# Designing a minibinder against Cas2

The target is the CRISPR-associated endoribonuclease Cas2 from Burkholderiales.

Target sequence: MSQHATAQWLVTYDIADPRRLSRLFKYLKKNGVPVQYSVFLVEASAIRMAAMMVQIDSIIHPQADDVRAYCLPDTLWQATLGKSILPADTLPGNDFLLR

Starting binder sequence: HLSKRLLLLLLKMIAALDVYIEYKEHPEEVELEANLEAAEEKAAEKVEGEEEISEEDREQIAATLEMVHADMAKMSAEELRAHRAENMAILNAQ

Backbone model:
């Protein structure tokens, strides 16, 4: 079977209720890796991400909660400061700040 | 409970999957662009209160479908059927 164009996504959230937060976190852990507080890295095709966003909609409160998905480019520029919780090779691209 | 905008997206994705499955199996018999437009418009008729969806949300749905269509174009009929089954399961769980 041919490999389809999967991409890397940053899924970010701000959930107002602890019970919904717990449900969302549990769902995202099945589908990706937590890379920073309220941010997951998810590998998925666009169609799979769209299906995930539909599933996430069933978990969240539309007037209180915020969930966003950003498709990362293949050549991602990134920079980090302070304490890093992100393993060096978690995101695509190079860290231009030497440690 | 799905919001109206996400129900619209889900139904349009299922409709588009059906069109692409037929296209992969019978490419000479399917006018892809026209069939997608017609099928997605028919899917929209199933959403109660669809006219209340904001123009901003409609633009986001269209942009998402454009990316999703690009994925579908690269998939086999078998892969498309798998995604269709997944999306139908999401719909039926509502």
């Amino acid at each position: 079977m041919s490999q389809h164009a999967t991409a890397q996504w940053l899924v970010t959230y701000d959930i107002a209720d602890p019970r919904r937060l717990s449900r969302l976190f549990k769902y995202l852990k099945k589908n990706g890796v937590p890379v920073q507080y309220s941010v997951f890295l998810v590998e998925a095709s666009a169609i799979r991400m769209a299906a995930m966003m539909v599933q996430i909609d069933s978990i969240i409160h539309p007037q209180a909660d915020d969930v966003r998905a950003y498709c990362l480019p293949d050549t991602l520029w990134q920079a980090t400061l302070g304490k890093s919780i992100l393993p060096a090779d978690t995101l695509p691209g190079n860290d231009f700040l030497l440690r | 409970h799905l919001s109206k905008r996400l129900l619209l997206l889900l139904l349009k994705m299922i409709a588009a999957l059906d069109v692409y499955i037929e296209y992969k199996e019978h490419p000479e018999e399917v006018e892809l662009e026209a069939n997608l437009e017609a099928a997605e418009e028919k899917a929209a008729e199933k959403v109660e209160g669809e006219e209340e969806i904001s123009e901003e949300d409609r633009e986001q749905i269209a942009a998402t479908l454009e990316m999703v269509h690009a994925d579908m174009a690269k998939m086999s009929a078998e892969e498309l059927r798998a995604h269709r089954a997944e999306n139908m399961a999401i719909l039926n769980a509502q």

All structures and binding outcomes here are computed, and only experiments could confirm them.

## Variant 1

Problem: The binder changes H to N at position 1, D to Y at 71 and E to W at 86. H1 grazes target D57 and S58, D71 hydrogen-bonds to the backbone of target A46 and I47, and E86 forms a salt bridge with target R48. What follows?

Solution: The modelled interface deteriorates, and no reliable binding arrangement emerges. Trading both carboxylates for aromatic rings may sacrifice polar anchoring, though no edit is tested alone.

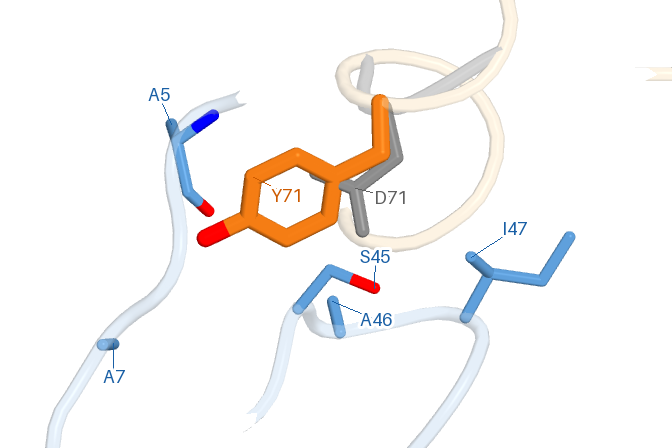
D to Y at binder position 71, overlaid on the earlier pose near target S45, A46 and I47, with the old side chain gray, the new one orange and target residues blue. Throughout, dashed lines are the polar contacts of just the one model drawn; the description keeps to bonds found in a majority of the models.

## Variant 2

Problem: The edits are D to E at position 71, K to E at 74 and E to Q at 79. D71 bonds to the target backbone, K74 brushes target S2, H4 and A5, and E79 hydrogen-bonds to target H4. How does binding respond?

Solution: A predicted gain makes this the baseline. E71 keeps the backbone bonds and lies against target S45 and A46, while E74 only skims H4 and Q79 has no lasting contact. Binder V68 gains target A46 as M72 loosens from I47. Glutamate's extra reach may help, but the credit belongs to the set.

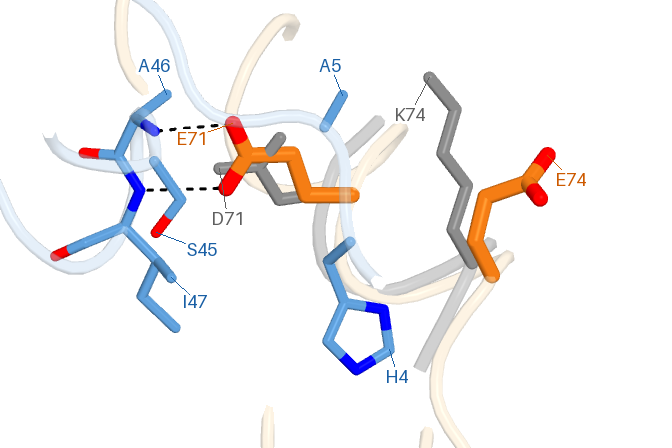
D to E at position 71 and K to E at 74, near target H4, S45, A46 and I47.

## Variant 3

Problem: What happens with L to F at position 10, E to M at 86 and I to F at 90? L10 rests on target V54, E86 pairs with target R48, and I90 meets target A51 and Q55.

Solution: The predicted loss is large, leaving the binder's placement uncertain. The rings may crowd the target helix, and methionine cannot form the salt bridge.

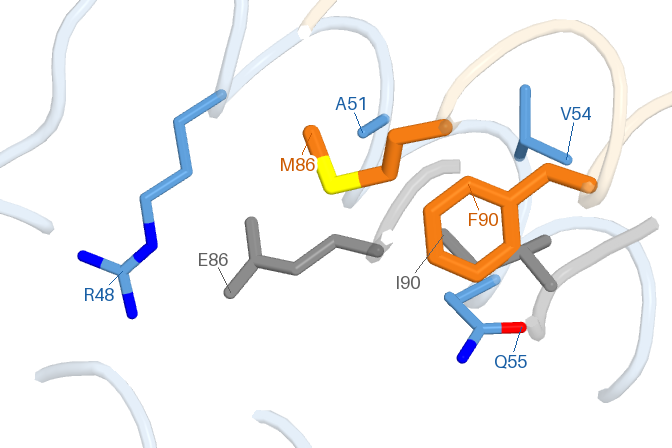
I to F at position 90 and E to M at 86, near target R48, A51 and Q55.

## Variant 4

Problem: E71 bonds to the backbone of target A46 and I47, while N87 in binder helix 4 lightly meets target I47 and A51. What about E to M at position 71 with N to L at 87?

Solution: The pair is expected to reduce affinity sharply, and no dependable complex forms in the model. Both sites lose polar groups, but either edit could be responsible.

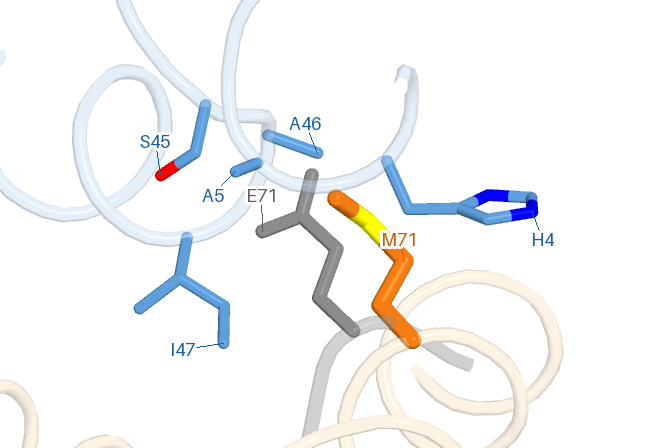
E to M at position 71, near target S45, A46 and I47.

## Variant 5

Problem: L6, in binder helix 1, sits against target V54 and D57. What does L to G at position 6 do?

Solution: This single edit is predicted to boost binding greatly and is carried into the baseline. G6 hardly reaches either residue, but binder R5 gains a salt bridge with D57 and L9 settles on V54. Binder L2 leaves D57 and S58, and S3 loses its backbone bond to D57. Removing bulk probably lets the helix seat differently.

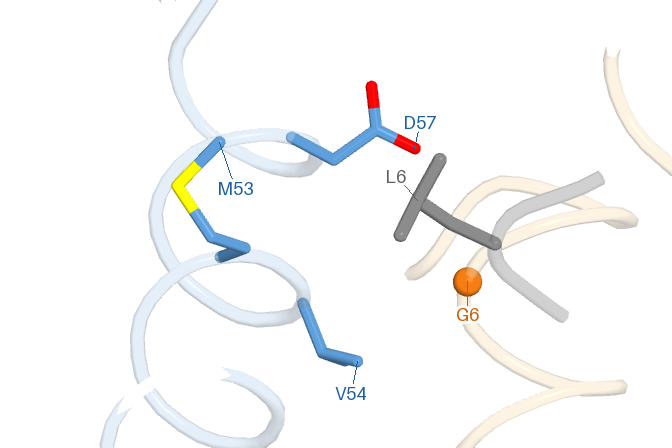
L to G at position 6, near target V54 and D57.

## Variant 6

Problem: The edits are E to N at position 22, A to K at 70 and E to S at 71. Only E71 has stable target contacts, along S45 to I47. How does the design fare?

Solution: The result is a predicted loss, although binder M67 gains target W9. N22 and K70 stay clear of the target, and S71 only grazes A5 and S45 to I47. Serine is probably too short to replace glutamate's contacts.

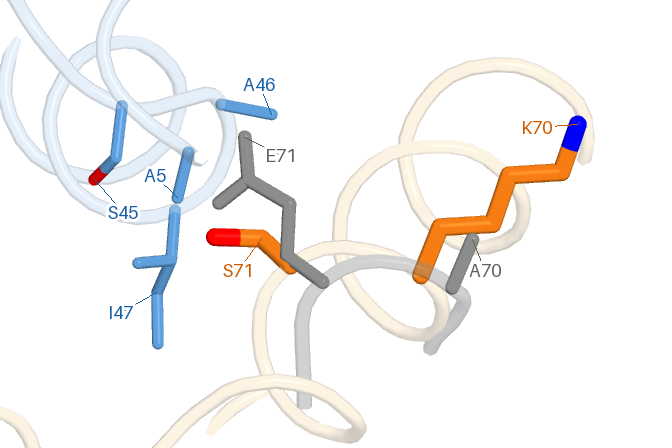
E to S at position 71 and A to K at 70, near target S45, A46 and I47.

## Variant 7

Problem: Binder S3 hydrogen-bonds to target D57, and R5 forms a salt bridge with it. What comes of S to G at position 3 and R to G at 5?

Solution: The modelled interface deteriorates. G3 bonds to D57 through its backbone and binder L10 picks up target V54, but G5 holds nothing. The missing charge pair is a likely cost, perhaps alongside added flexibility.

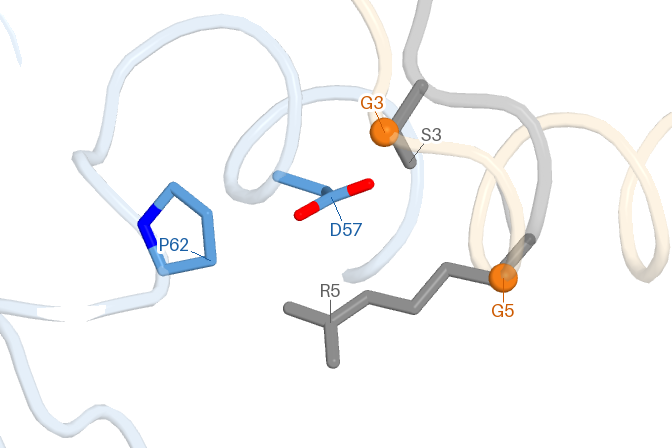
S to G at position 3 and R to G at 5, near target D57 and P62.

## Variant 8

Problem: Consider L to G at position 9, E to R at 71 and M to R at 72. L9 covers target V54, E71 bonds to the target backbone, and M72 brushes target I47. What is the effect?

Solution: These edits are predicted to diminish binding severely, with no trustworthy placement. Plausibly, V54 loses its cover while the arginines bring unfavorable charge toward I47 and nearby target R48.

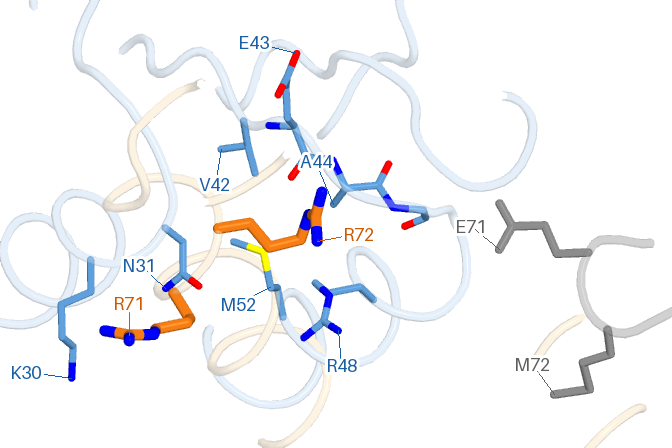
E to R at position 71 and M to R at 72, overlaid on the earlier pose near target E43, S45 and R48.

## Variant 9

Problem: R5 pairs with target D57, L9 contacts target V54, and V68 contacts target I47. How do R to N at position 5, L to F at 9 and V to Y at 68 compare?

Solution: A large predicted loss follows, and the docking is unresolved. Asparagine lacks arginine's charge, and the rings may overfill spaces suited to aliphatic side chains.

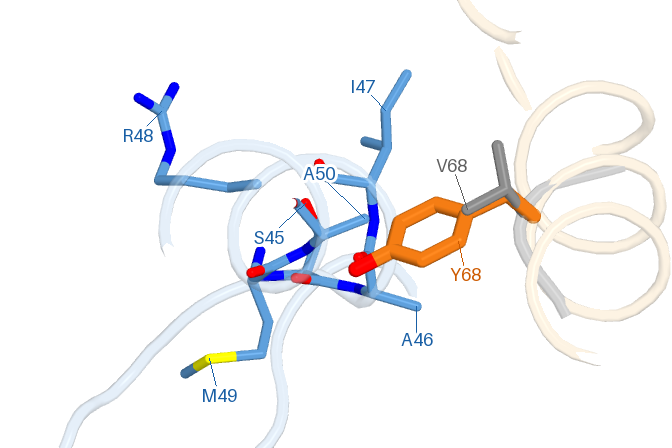
V to Y at position 68, overlaid on the earlier pose near target A46, I47 and A50.

## Variant 10

Problem: What results from L to A at position 9, which lies on target V54, and E to K at 71, which bonds to the backbone of target A46 and I47?

Solution: The modelled interface deteriorates badly. A9 scarcely reaches V54, and K71 only skims A46. Binder H83 gains a hydrogen bond to target S45, while M67 loses A46. Alanine seems too small, and lysine cannot accept hydrogen bonds from backbone amides.

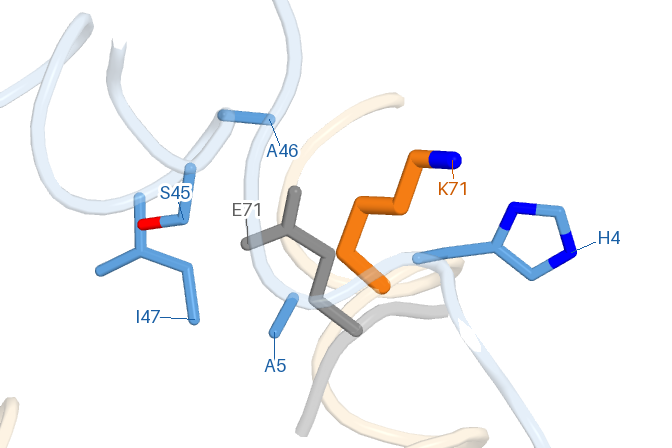
E to K at position 71, near target S45, A46 and I47.

## Variant 11

Problem: Two binder loops change, with H to N at position 26 and M to F at 75. H26 has no stable target contact, and M75 grazes target I47. Where does this lead?

Solution: The pair is expected to enhance affinity and becomes the baseline. F75 lies against target A5, S45 and I47. Binder M13 gains target A51, M67 gains W9, and V68 gains A46. N26 stays away from the target, so the broad ring is the likelier cause, though it is not tested alone.

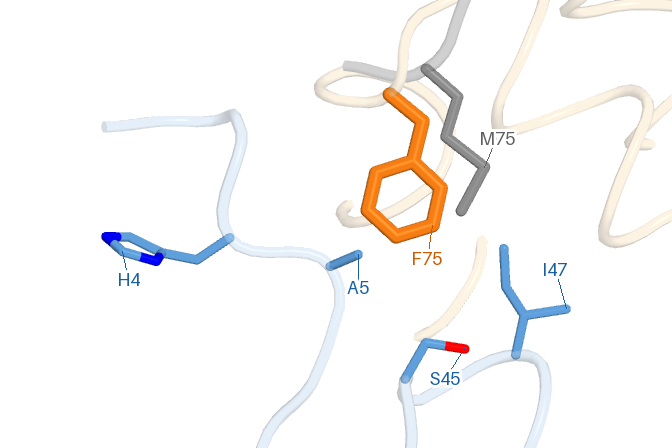
M to F at position 75, near target A5, S45 and I47.

## Variant 12

Problem: The edits are G to F at position 6, E to H at 74 and H to N at 83. G6 skims target V54 and D57, E74 has no lasting contact, and H83 bonds to target S45 and leans on I47. What is predicted?

Solution: The predicted loss is large, with no credible bound arrangement. F6 may reintroduce the crowding that glycine seemed to relieve, and N83 may not replace histidine's contacts.

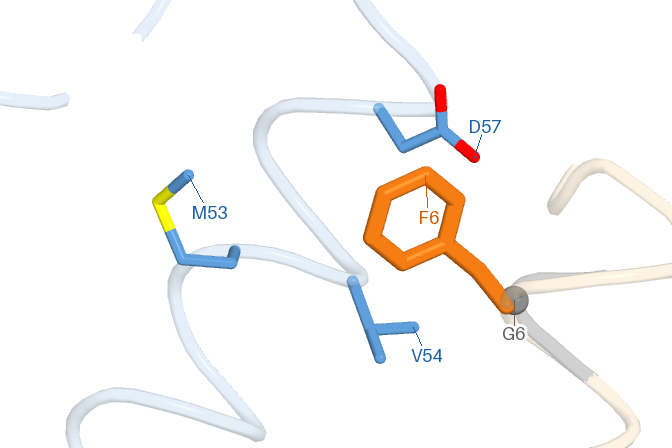
G to F at position 6, overlaid on the earlier pose near target M53, V54 and D57.

## Variant 13

Problem: Binder L17 brushes target I47, and M72 rests against it. What about L to P at position 17 with M to R at 72?

Solution: This is predicted to diminish binding greatly, and the model cannot place the binder reliably. Proline may distort helix 1, while arginine puts charge beside a nonpolar side chain.

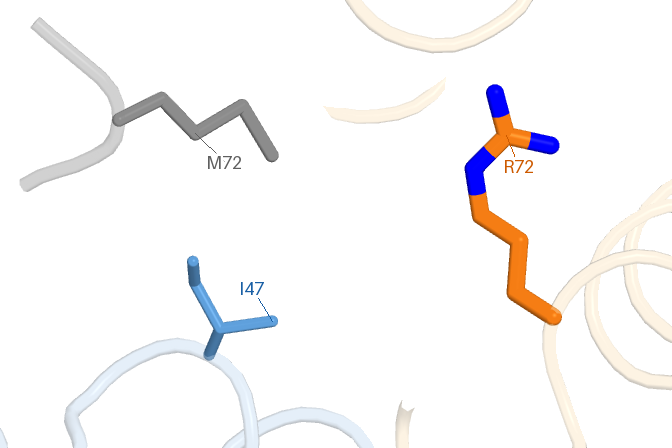
M to R at position 72, overlaid on the earlier pose near target I47.

## Variant 14

Problem: How does L to P at position 9, the binder helix 1 residue covering target V54, affect the interface?

Solution: The modelled interface deteriorates markedly. P9 makes only faint contact with V54, and binder M13 loses target A51. Leucine's fit probably matters, as the other variants at this position suggest, and proline may also strain the helix.

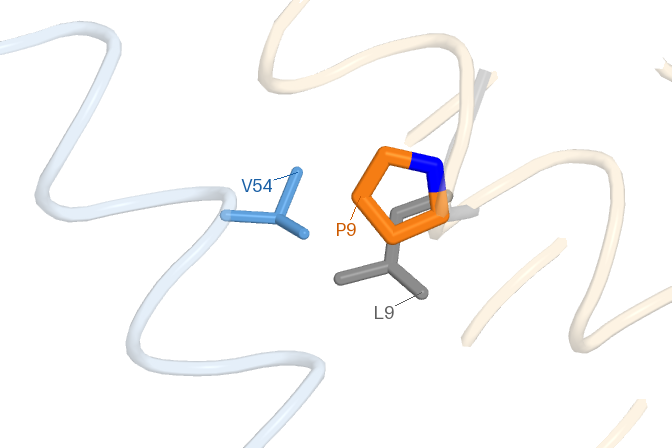
L to P at position 9, near target V54.

## Variant 15

Problem: E71 lies along target S45 to I47 and bonds to the backbone of A46 and I47. What does E to W at position 71 bring?

Solution: Predicted binding is essentially unchanged, so the baseline keeps E71. W71 loses the hydrogen bonds but spreads across target T6, A7 and S45 to I47. Wider packing apparently offsets the missing bonds.

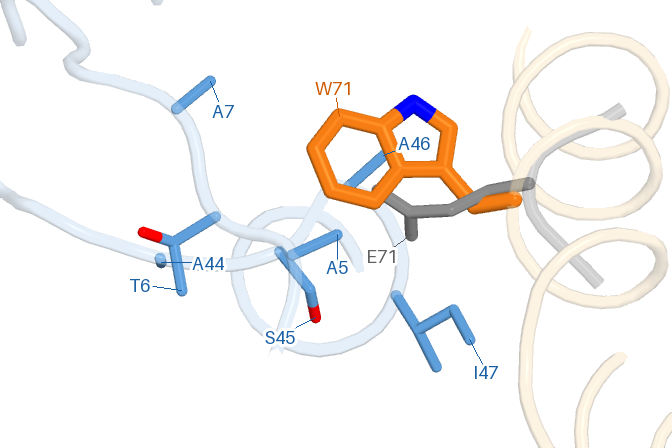
E to W at position 71, near target T6, A7, S45, A46 and I47.

## Variant 16

Problem: M13, in binder helix 1, covers target A50 and A51. How does M to I at position 13 fare?

Solution: The edit is expected to reduce affinity. I13 only grazes target I47 and A50. The shorter, branched side chain probably cannot reach across the alanines as methionine does.

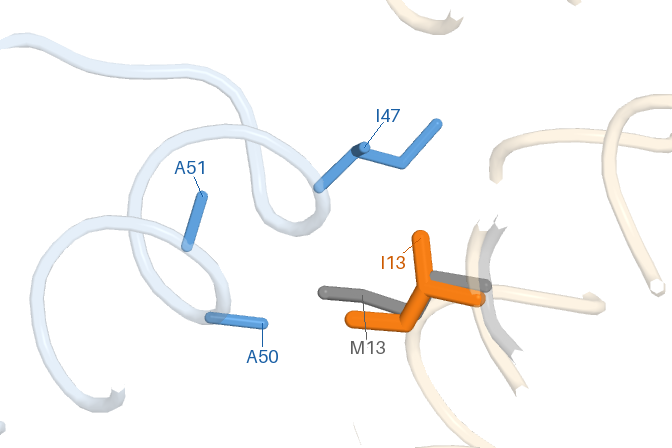
M to I at position 13, near target I47, A50 and A51.

## What the target wants from a binder

The best design is variant 11, which includes the edits of variants 2 and 5. Its modelled interface is confident and far better than the starting one.

Final binder sequence: HLSKRGLLLLLKMIAALDVYIEYKENPEEVELEANLEAAEEKAAEKVEGEEEISEEDREQIAATLEMVHAEMAEFSAEQLRAHRAENMAILNAQ

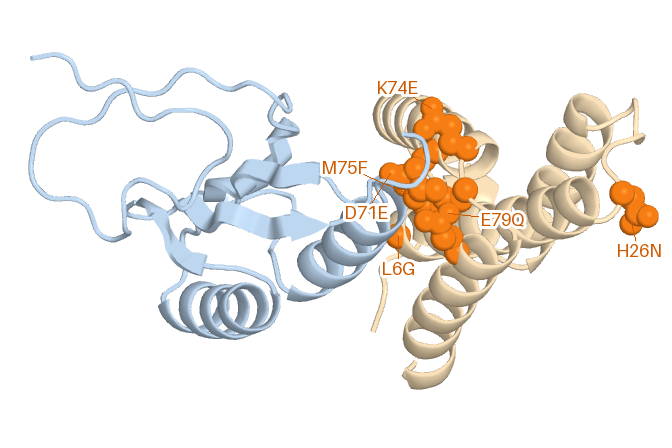
The final complex, with the target pale blue, the binder pale orange and side chains that differ from the start as orange spheres.

The predictions favor nonpolar cover along the target helix: binder L2 and L9 on V54, and flexible M13 over A50 and A51. They favor glycine at binder position 6, with R5 and S3 supplying a salt bridge and a hydrogen bond to target D57.

Around target A46 and I47, they favor the hydrophobic binder residues M67, V68, M72 and F75, with H83 bonding to target S45. Binder position 71 suits glutamate, which bonds to the target backbone, although tryptophan does about as well.

The predictions disfavor bulk at binder position 6, proline at 9 and isoleucine at 13. With less certainty, because the edits came in groups, they also argue against other replacements of L9, removing R5, serine at 71, and positive charge at 71 or 72.